# Mutating a nanobody against a YCII-related protein

The target, a YCII-related domain-containing protein from Mycoplasmatota (possibly one domain of it): MKTFIYQLKLDPRLYDNHAWTDEGKKAVECHYIRLKEDFEKGIIIHVGRTEDPTYDGFGIVVFNALSIEEAKAYMLDDPAVKGGQMTAKVFPYKQAFHQ

The starting binder, a 122-residue nanobody: QVQLQESGGGLVQAGGSLRLSCAASGTTLEFYDSGWYRQAPGKERELVASIEFDGSTNYADSVKGRFTISRDNAKNTVYLQMNSLKPEDTAVYYCAVGLPAFLRPRGVYDYWGQGTQVTVSS

Structure prediction before any mutation:
Amino acid sequence: MKTFIYQLKLDPRLYDNHAWTDEGKKAVECHYIRLKEDFEKGIIIHVGRTEDPTYDGFGIVVFNALSIEEAKAYMLDDPAVKGGQMTAKVFPYKQAFHQ
Amino acid sequence: QVQLQESGGGLVQAGGSLRLSCAASGTTLEFYDSGWYRQAPGKERELVASIEFDGSTNYADSVKGRFTISRDNAKNTVYLQMNSLKPEDTAVYYCAVGLPAFLRPRGVYDYWGQGTQVTVSS
């Protein structure tokens, strides 16, 4: 098992409240459900998001996978990424200090 | 479809207590921000209390120490416990639910209930 991080950015158009659809809201809900379930299974180490409400804001998912190929597939299967509400990029990741 | 059903309103004497409930269907409240708003006749709707998806709470100054917001994830319900009620608390109380504040500005809610009347007599 190796550690990876994927960074999430909200689609810039969704900073307009009128651009959200019921389908998009549901996709984001499913995204949180998946993250919580995978955290409870031990796949995910940490999930967080900046509290900056501007387009500079971003989220992170720190997780374990067998390879970069598996990690990328995991990121692309995220409901908010599949649905287009968020874009994401995955990197190999080193936890230098953690509690 | 997301539906919010408020209950627990009514007539109560000053100094009394009420507990409002907001039962949700079609969504999972655990992953949303929730709030209670109120509107008295001739006044603008105002935030009373909010609870974010991480459990953080906020209160209007006029209700601090008297009102408590909480969420029961197993029942998919948000509550407002109102103690030491005053005549000025008389209003229609609305439940509101929306995507978390880190995705949207605070105070932006996607779903609203129909409201429940709270009347506090002298």

The site combines the target's helical residues, including K25, V28, E29, Y32 and K36, with strand residues L10 and R49 and loop residues W20 and F58. The nanobody approaches through CDR1 and CDR3. Numbering is sequential along each chain, without antibody conventions.

All structures and binding outcomes here are computed, not measured. Each candidate is built from, and compared with, the best design so far, called the baseline.

## Y32->N/L103->G

When Y32->N/L103->G is modeled, the complex is stabilized. In CDR1, asparagine keeps the tyrosine's hydrogen bond to target E29 with less bulk. In CDR3, glycine gives up leucine's packing on target R49. The pose shifts: binder L99 and P100 engage target Y32 as binder F102 leaves it, and binder A101 reaches target W20. Smaller residues may let the loops settle differently, though neither mutation can take sole credit. This becomes the baseline.

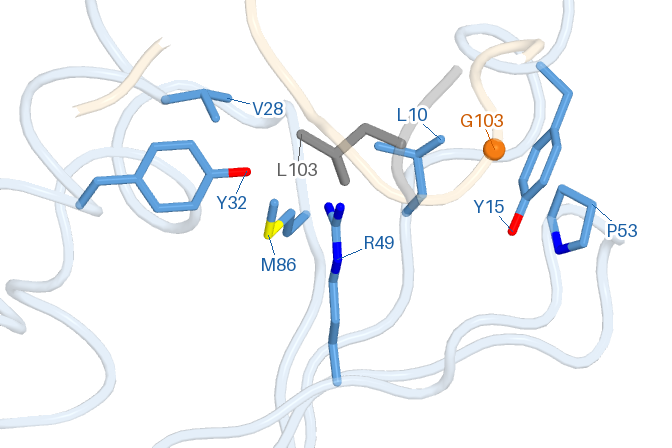
L103->G near target L10, Y15 and R49, with the old side chain gray, the new one orange and target residues blue. The close-ups each come from a single predicted structure, whose polar contacts are dashed; the description keeps to bonds found in a majority of the models.

## A101->L/G103->A

The prediction for A101->L/G103->A is a setback. In CDR3, leucine still packs on target W20, and alanine adds packing on target L10 and Y15. However, binder N32 loses its hydrogen bond to target E29, and binder L99 leaves target Y32. The added bulk may gain local contact at its neighbors' expense. The baseline stands.

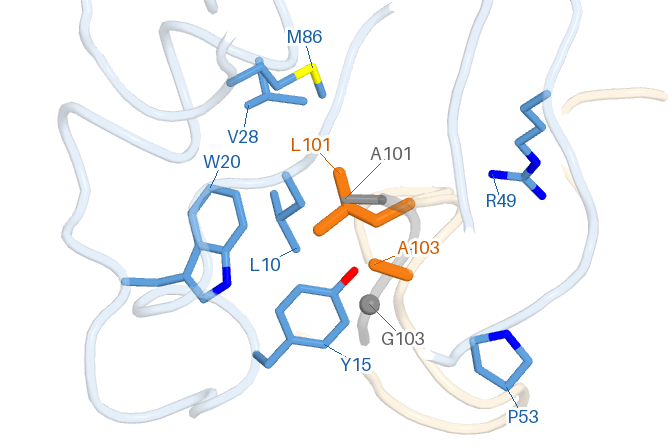
A101->L/G103->A beside target L10, Y15 and W20.

## L99->I/D110->S

Against the baseline, L99->I/D110->S likely loses on binding by a wide margin. Binder L99 had lain against target K25, V28, E29 and Y32, while binder D110 formed a salt bridge with target K25. Isoleucine branches closer to the backbone and serine has no charge, so either CDR3 change could matter. No reliable pose emerges to separate them, and both are dropped.

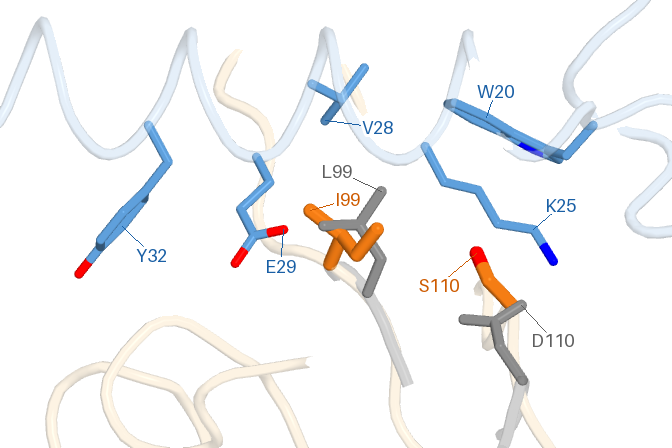
L99->I/D110->S with target K25, V28, E29 and Y32.

## F102->M

If F102->M is tested, it should come out ahead of the baseline. The CDR3 phenylalanine touches target K9, L10, R49, F58 and M86, whereas methionine packs only on L10 and F58. Fewer contacts do not explain a gain, but a flexible chain may fit this hydrophobic patch more comfortably than a rigid ring. M102 joins the baseline.

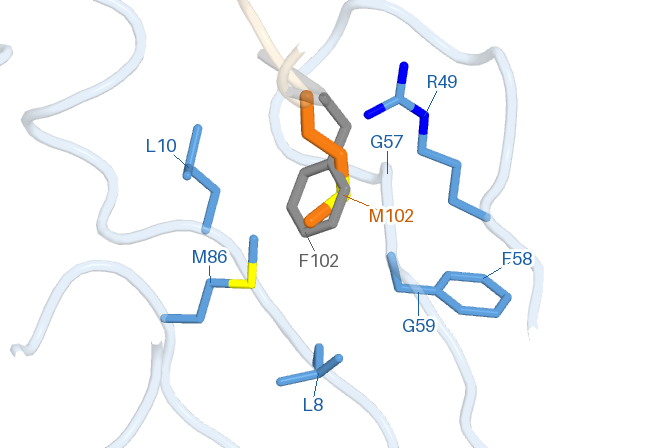
F102->M among target L10, R49, F58 and M86.

## A101->L

The takeaway for A101->L alone is that predicted binding deteriorates sharply. Leucine keeps the contact with target W20 and adds V28, but binder R104 comes off W20 and binder N32 loses its hydrogen bond to target E29. Both candidates carrying L101 fall behind, suggesting little room here. Alanine stays.

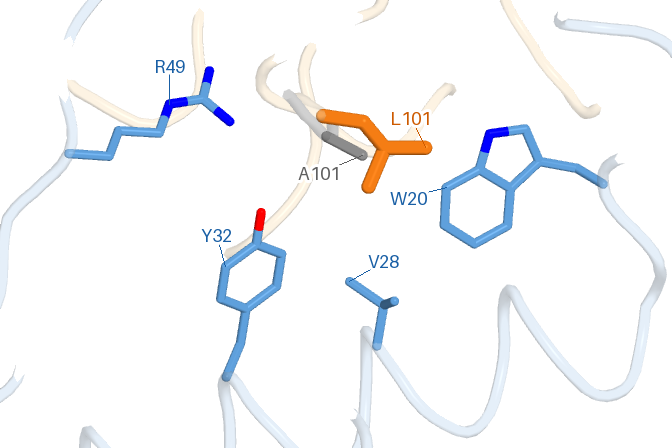
A101->L beside target W20 and V28.

## G103->A/Y111->R

Modeling G103->A/Y111->R strongly destabilizes the complex. Binder 103 goes from grazing target L10 and Y15 to packing on W20. At the end of CDR3, arginine replaces a lightly engaged tyrosine and brings positive charge near target K25. The pose shifts, and binder L99 loses target V28, E29 and Y32. Repulsion, crowding or both may be responsible, and neither mutation is kept.

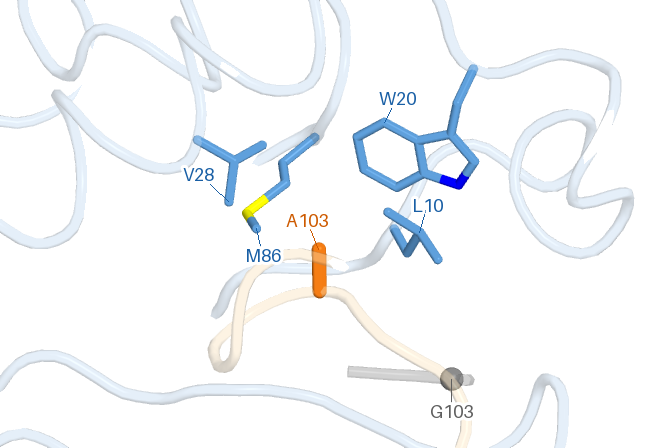
G103->A near target L10 and W20, with the old binder laid onto the new pose.

## M102->F/G103->Y

For M102->F/G103->Y, the computed result is a large setback. The restored phenylalanine packs on target Y32 and R49 rather than methionine's partners, L10 and F58. The new tyrosine packs widely and hydrogen-bonds to target Y32, but in the shifted pose binder L99 loses target E29 and Y32. Adjacent rings may be too bulky for this loop. The baseline is unchanged.

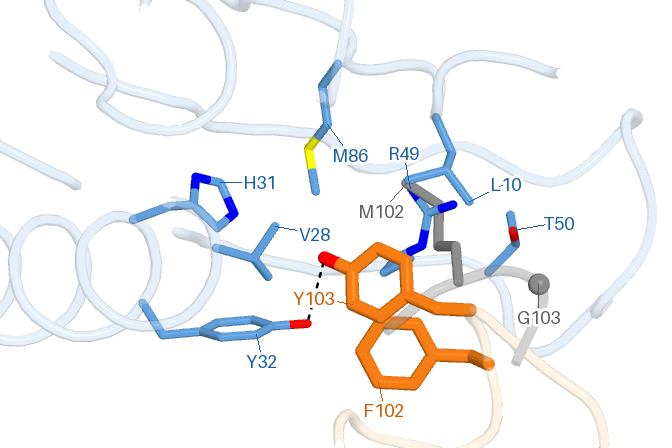
M102->F/G103->Y among target L10, V28, Y32 and R49.

## T27->R/N32->H

Against the baseline, T27->R/N32->H likely wins on binding. Both CDR1 residues had hydrogen-bonded to target E29, and both now pack against it. Arginine also reaches the backbone of target D22 and lies along target K26, despite their like charges. Binder T28 gains a hydrogen bond to target E29, binder Y111 gains one to target D22, and F53 in CDR2 meets target Y32. This broader network plausibly explains the gain, and the pair enters the baseline together.

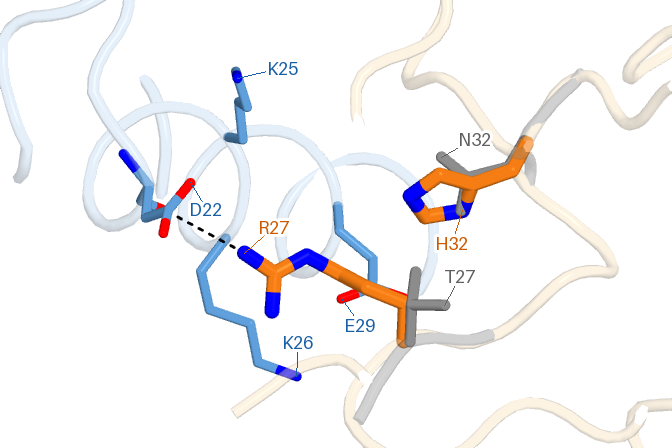
T27->R/N32->H with target D22, K26 and E29.

## P100->E

In a test, P100->E should finish far behind the baseline. Glutamate keeps the backbone hydrogen bond to target Y32, adds a side-chain one, and forms a salt bridge with target R49. Yet binder F53 loses target Y32, and binder L99 loses target E29. Proline's rigidity may shape CDR3 in a way that polar contacts cannot replace, so it stays.

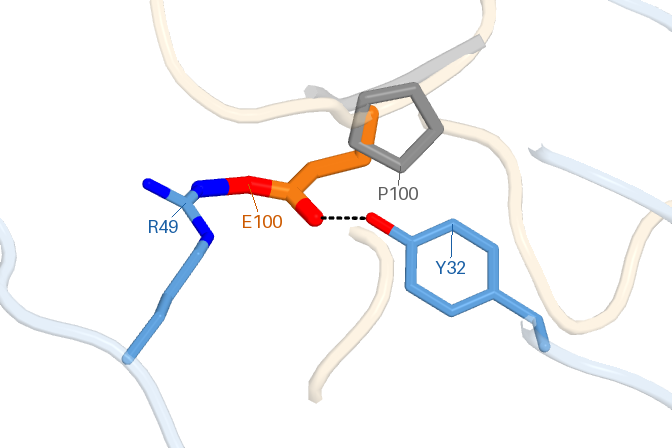
P100->E beside target Y32 and R49.

## F31->M/D110->G

With F31->M/D110->G, expected binding deteriorates greatly. The CDR1 phenylalanine spans target Y32, I33 and K36, but methionine reaches only Y32. Glycine removes the salt bridge to target K25. The pose shifts, and binder R27 leaves target D22 and K26. Each loop appears to lose an anchor, and the pair is discarded.

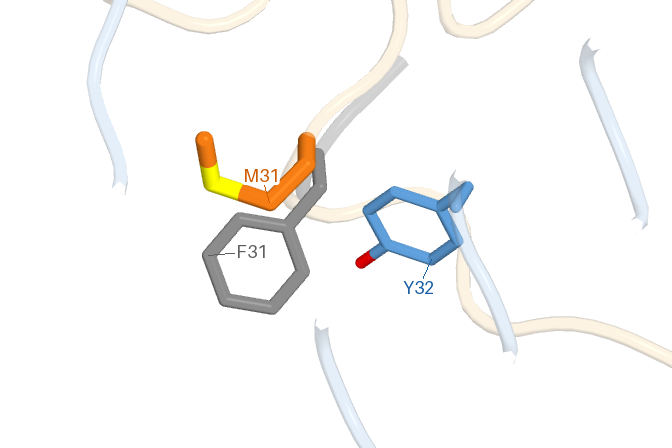
F31->M beside target Y32, with the old binder laid onto the new pose.

## E30->S

When E30->S is modeled, the complex is greatly destabilized. The CDR1 glutamate packs on target K36 and pairs with its charge, while short, neutral serine makes no lasting contact. Binder T28 also loses its hydrogen bonds to target E29, suggesting that the salt bridge helps position the loop. E30 is retained.

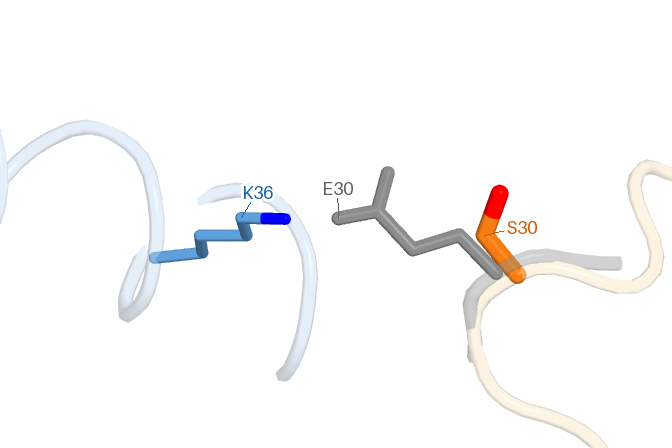
E30->S beside target K36.

## R27->D

The forecast for R27->D is a major setback. Aspartate forms a salt bridge with target K26, but gives up arginine's reach to target D22 and places negative charge near target E29. Binder T28 and H32 both lose their hold on E29. Repelling that glutamate apparently costs more than attracting the lysine gains. R27 stays.

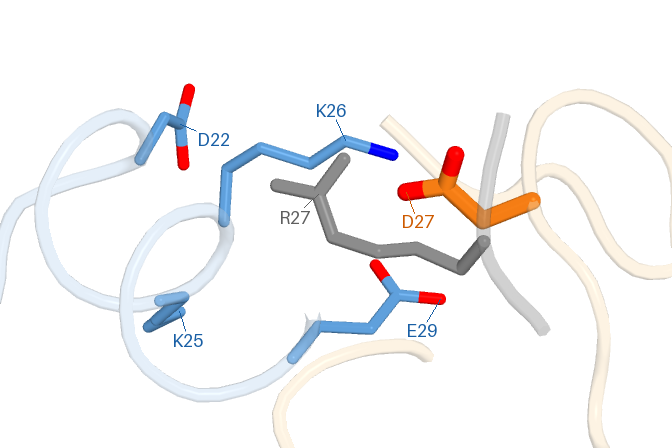
R27->D among target D22, K26 and E29.

## D110->N

Against the baseline, D110->N likely loses heavily on binding. Asparagine is about the size of aspartate but cannot form its salt bridge with target K25, and the complex has no dependable pose. This single mutation points to the charge itself, consistent with the serine and glycine candidates. D110 remains.

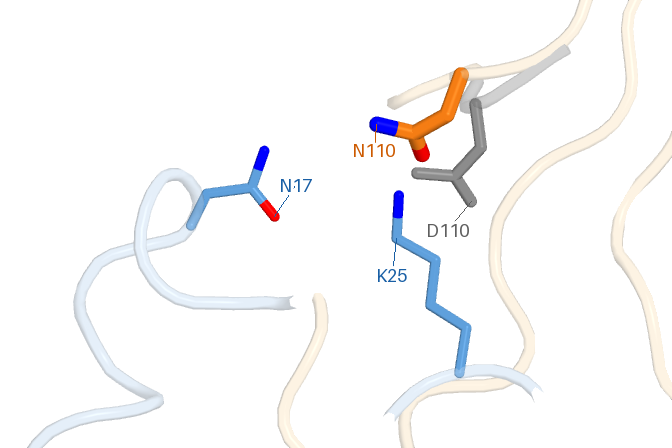
D110->N near target N17 and K25, with the variant laid onto the earlier design's pose.

## F31->M/P100->T

If tested, F31->M/P100->T should trail the baseline by a long way. Methionine keeps target Y32 and I33 but loses K36. Threonine packs on target Y32 without proline's backbone hydrogen bond. As the pose shifts, binder R27 leaves target D22 and K26. Lost ring packing and a looser CDR3 could both contribute, and neither mutation is adopted.

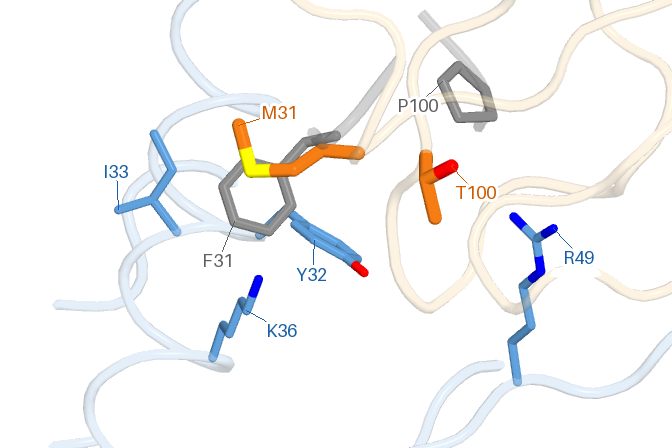
F31->M/P100->T with target Y32, I33 and K36.

## F31->Y/R104->L

For F31->Y/R104->L, predicted binding deteriorates severely. Tyrosine adds a hydroxyl to the ring that packed on target Y32, I33 and K36. In CDR3, leucine removes a positive charge near target K25, but also replaces an arginine that hydrogen-bonded to target N17 and packed on W20. Without a trustworthy pose the cause is unresolved, and the baseline stands.

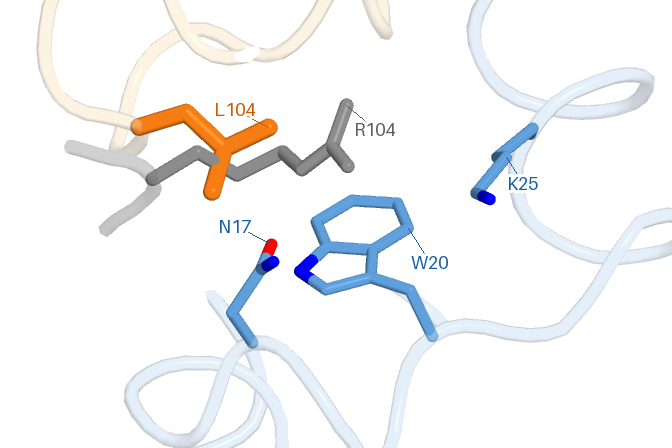
R104->L near target N17, W20 and K25, with the variant laid onto the earlier design's pose.

## G103->L

Modeling G103->L destabilizes the complex. Where glycine only brushes the target, the restored leucine packs on target Y32, R49 and M86. Binder L99 loses target E29 and Y32, and binder T28 loses a hydrogen bond to target E29. With this change isolated, glycine's advantage seems to lie in leaving its neighbors room. G103 stays.

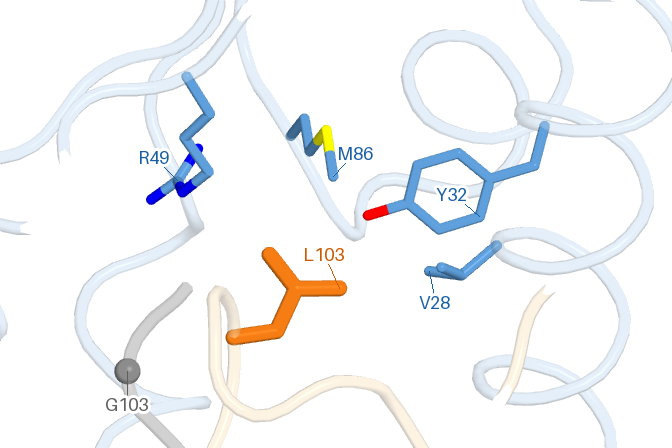
G103->L near target Y32, R49 and M86, with the old binder laid onto the new pose.

## The resulting design

The best design carries T27->R/Y32->H/F102->M/L103->G. Its interface is modeled with confidence, and it is predicted to bind far better than the start.

Its sequence: QVQLQESGGGLVQAGGSLRLSCAASGRTLEFHDSGWYRQAPGKERELVASIEFDGSTNYADSVKGRFTISRDNAKNTVYLQMNSLKPEDTAVYYCAVGLPAMGRPRGVYDYWGQGTQVTVSS

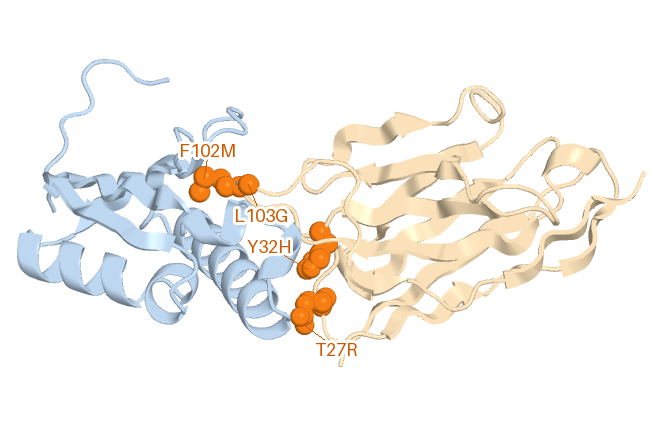
The whole final complex, with the target pale blue, the binder pale orange and side chains that differ from the start as orange spheres.

## What this target wants

The predictions favor acidic side chains at binder 30 and 110, paired with target K36 and K25. Between those lysines, target E29 takes hydrogen bonds from binder T28 and packing from binder R27 and H32, whose benefit is seen only as a pair.

The favored hydrophobic contacts are binder F31 on target Y32 and I33, binder L99 across target V28 and Y32, and flexible M102 on target L10 and F58. Binder R104 links target N17 and W20. Of these, only position 102 is varied alone, so the other preferences are less certain.

In CDR3, the models prefer proline at 100, alanine at 101 and glycine at 103. They disfavor neutralizing either acidic anchor, placing an acid at 27 near target E29, and adding leucine's bulk at 101 or 103, where new contacts come at the cost of existing ones.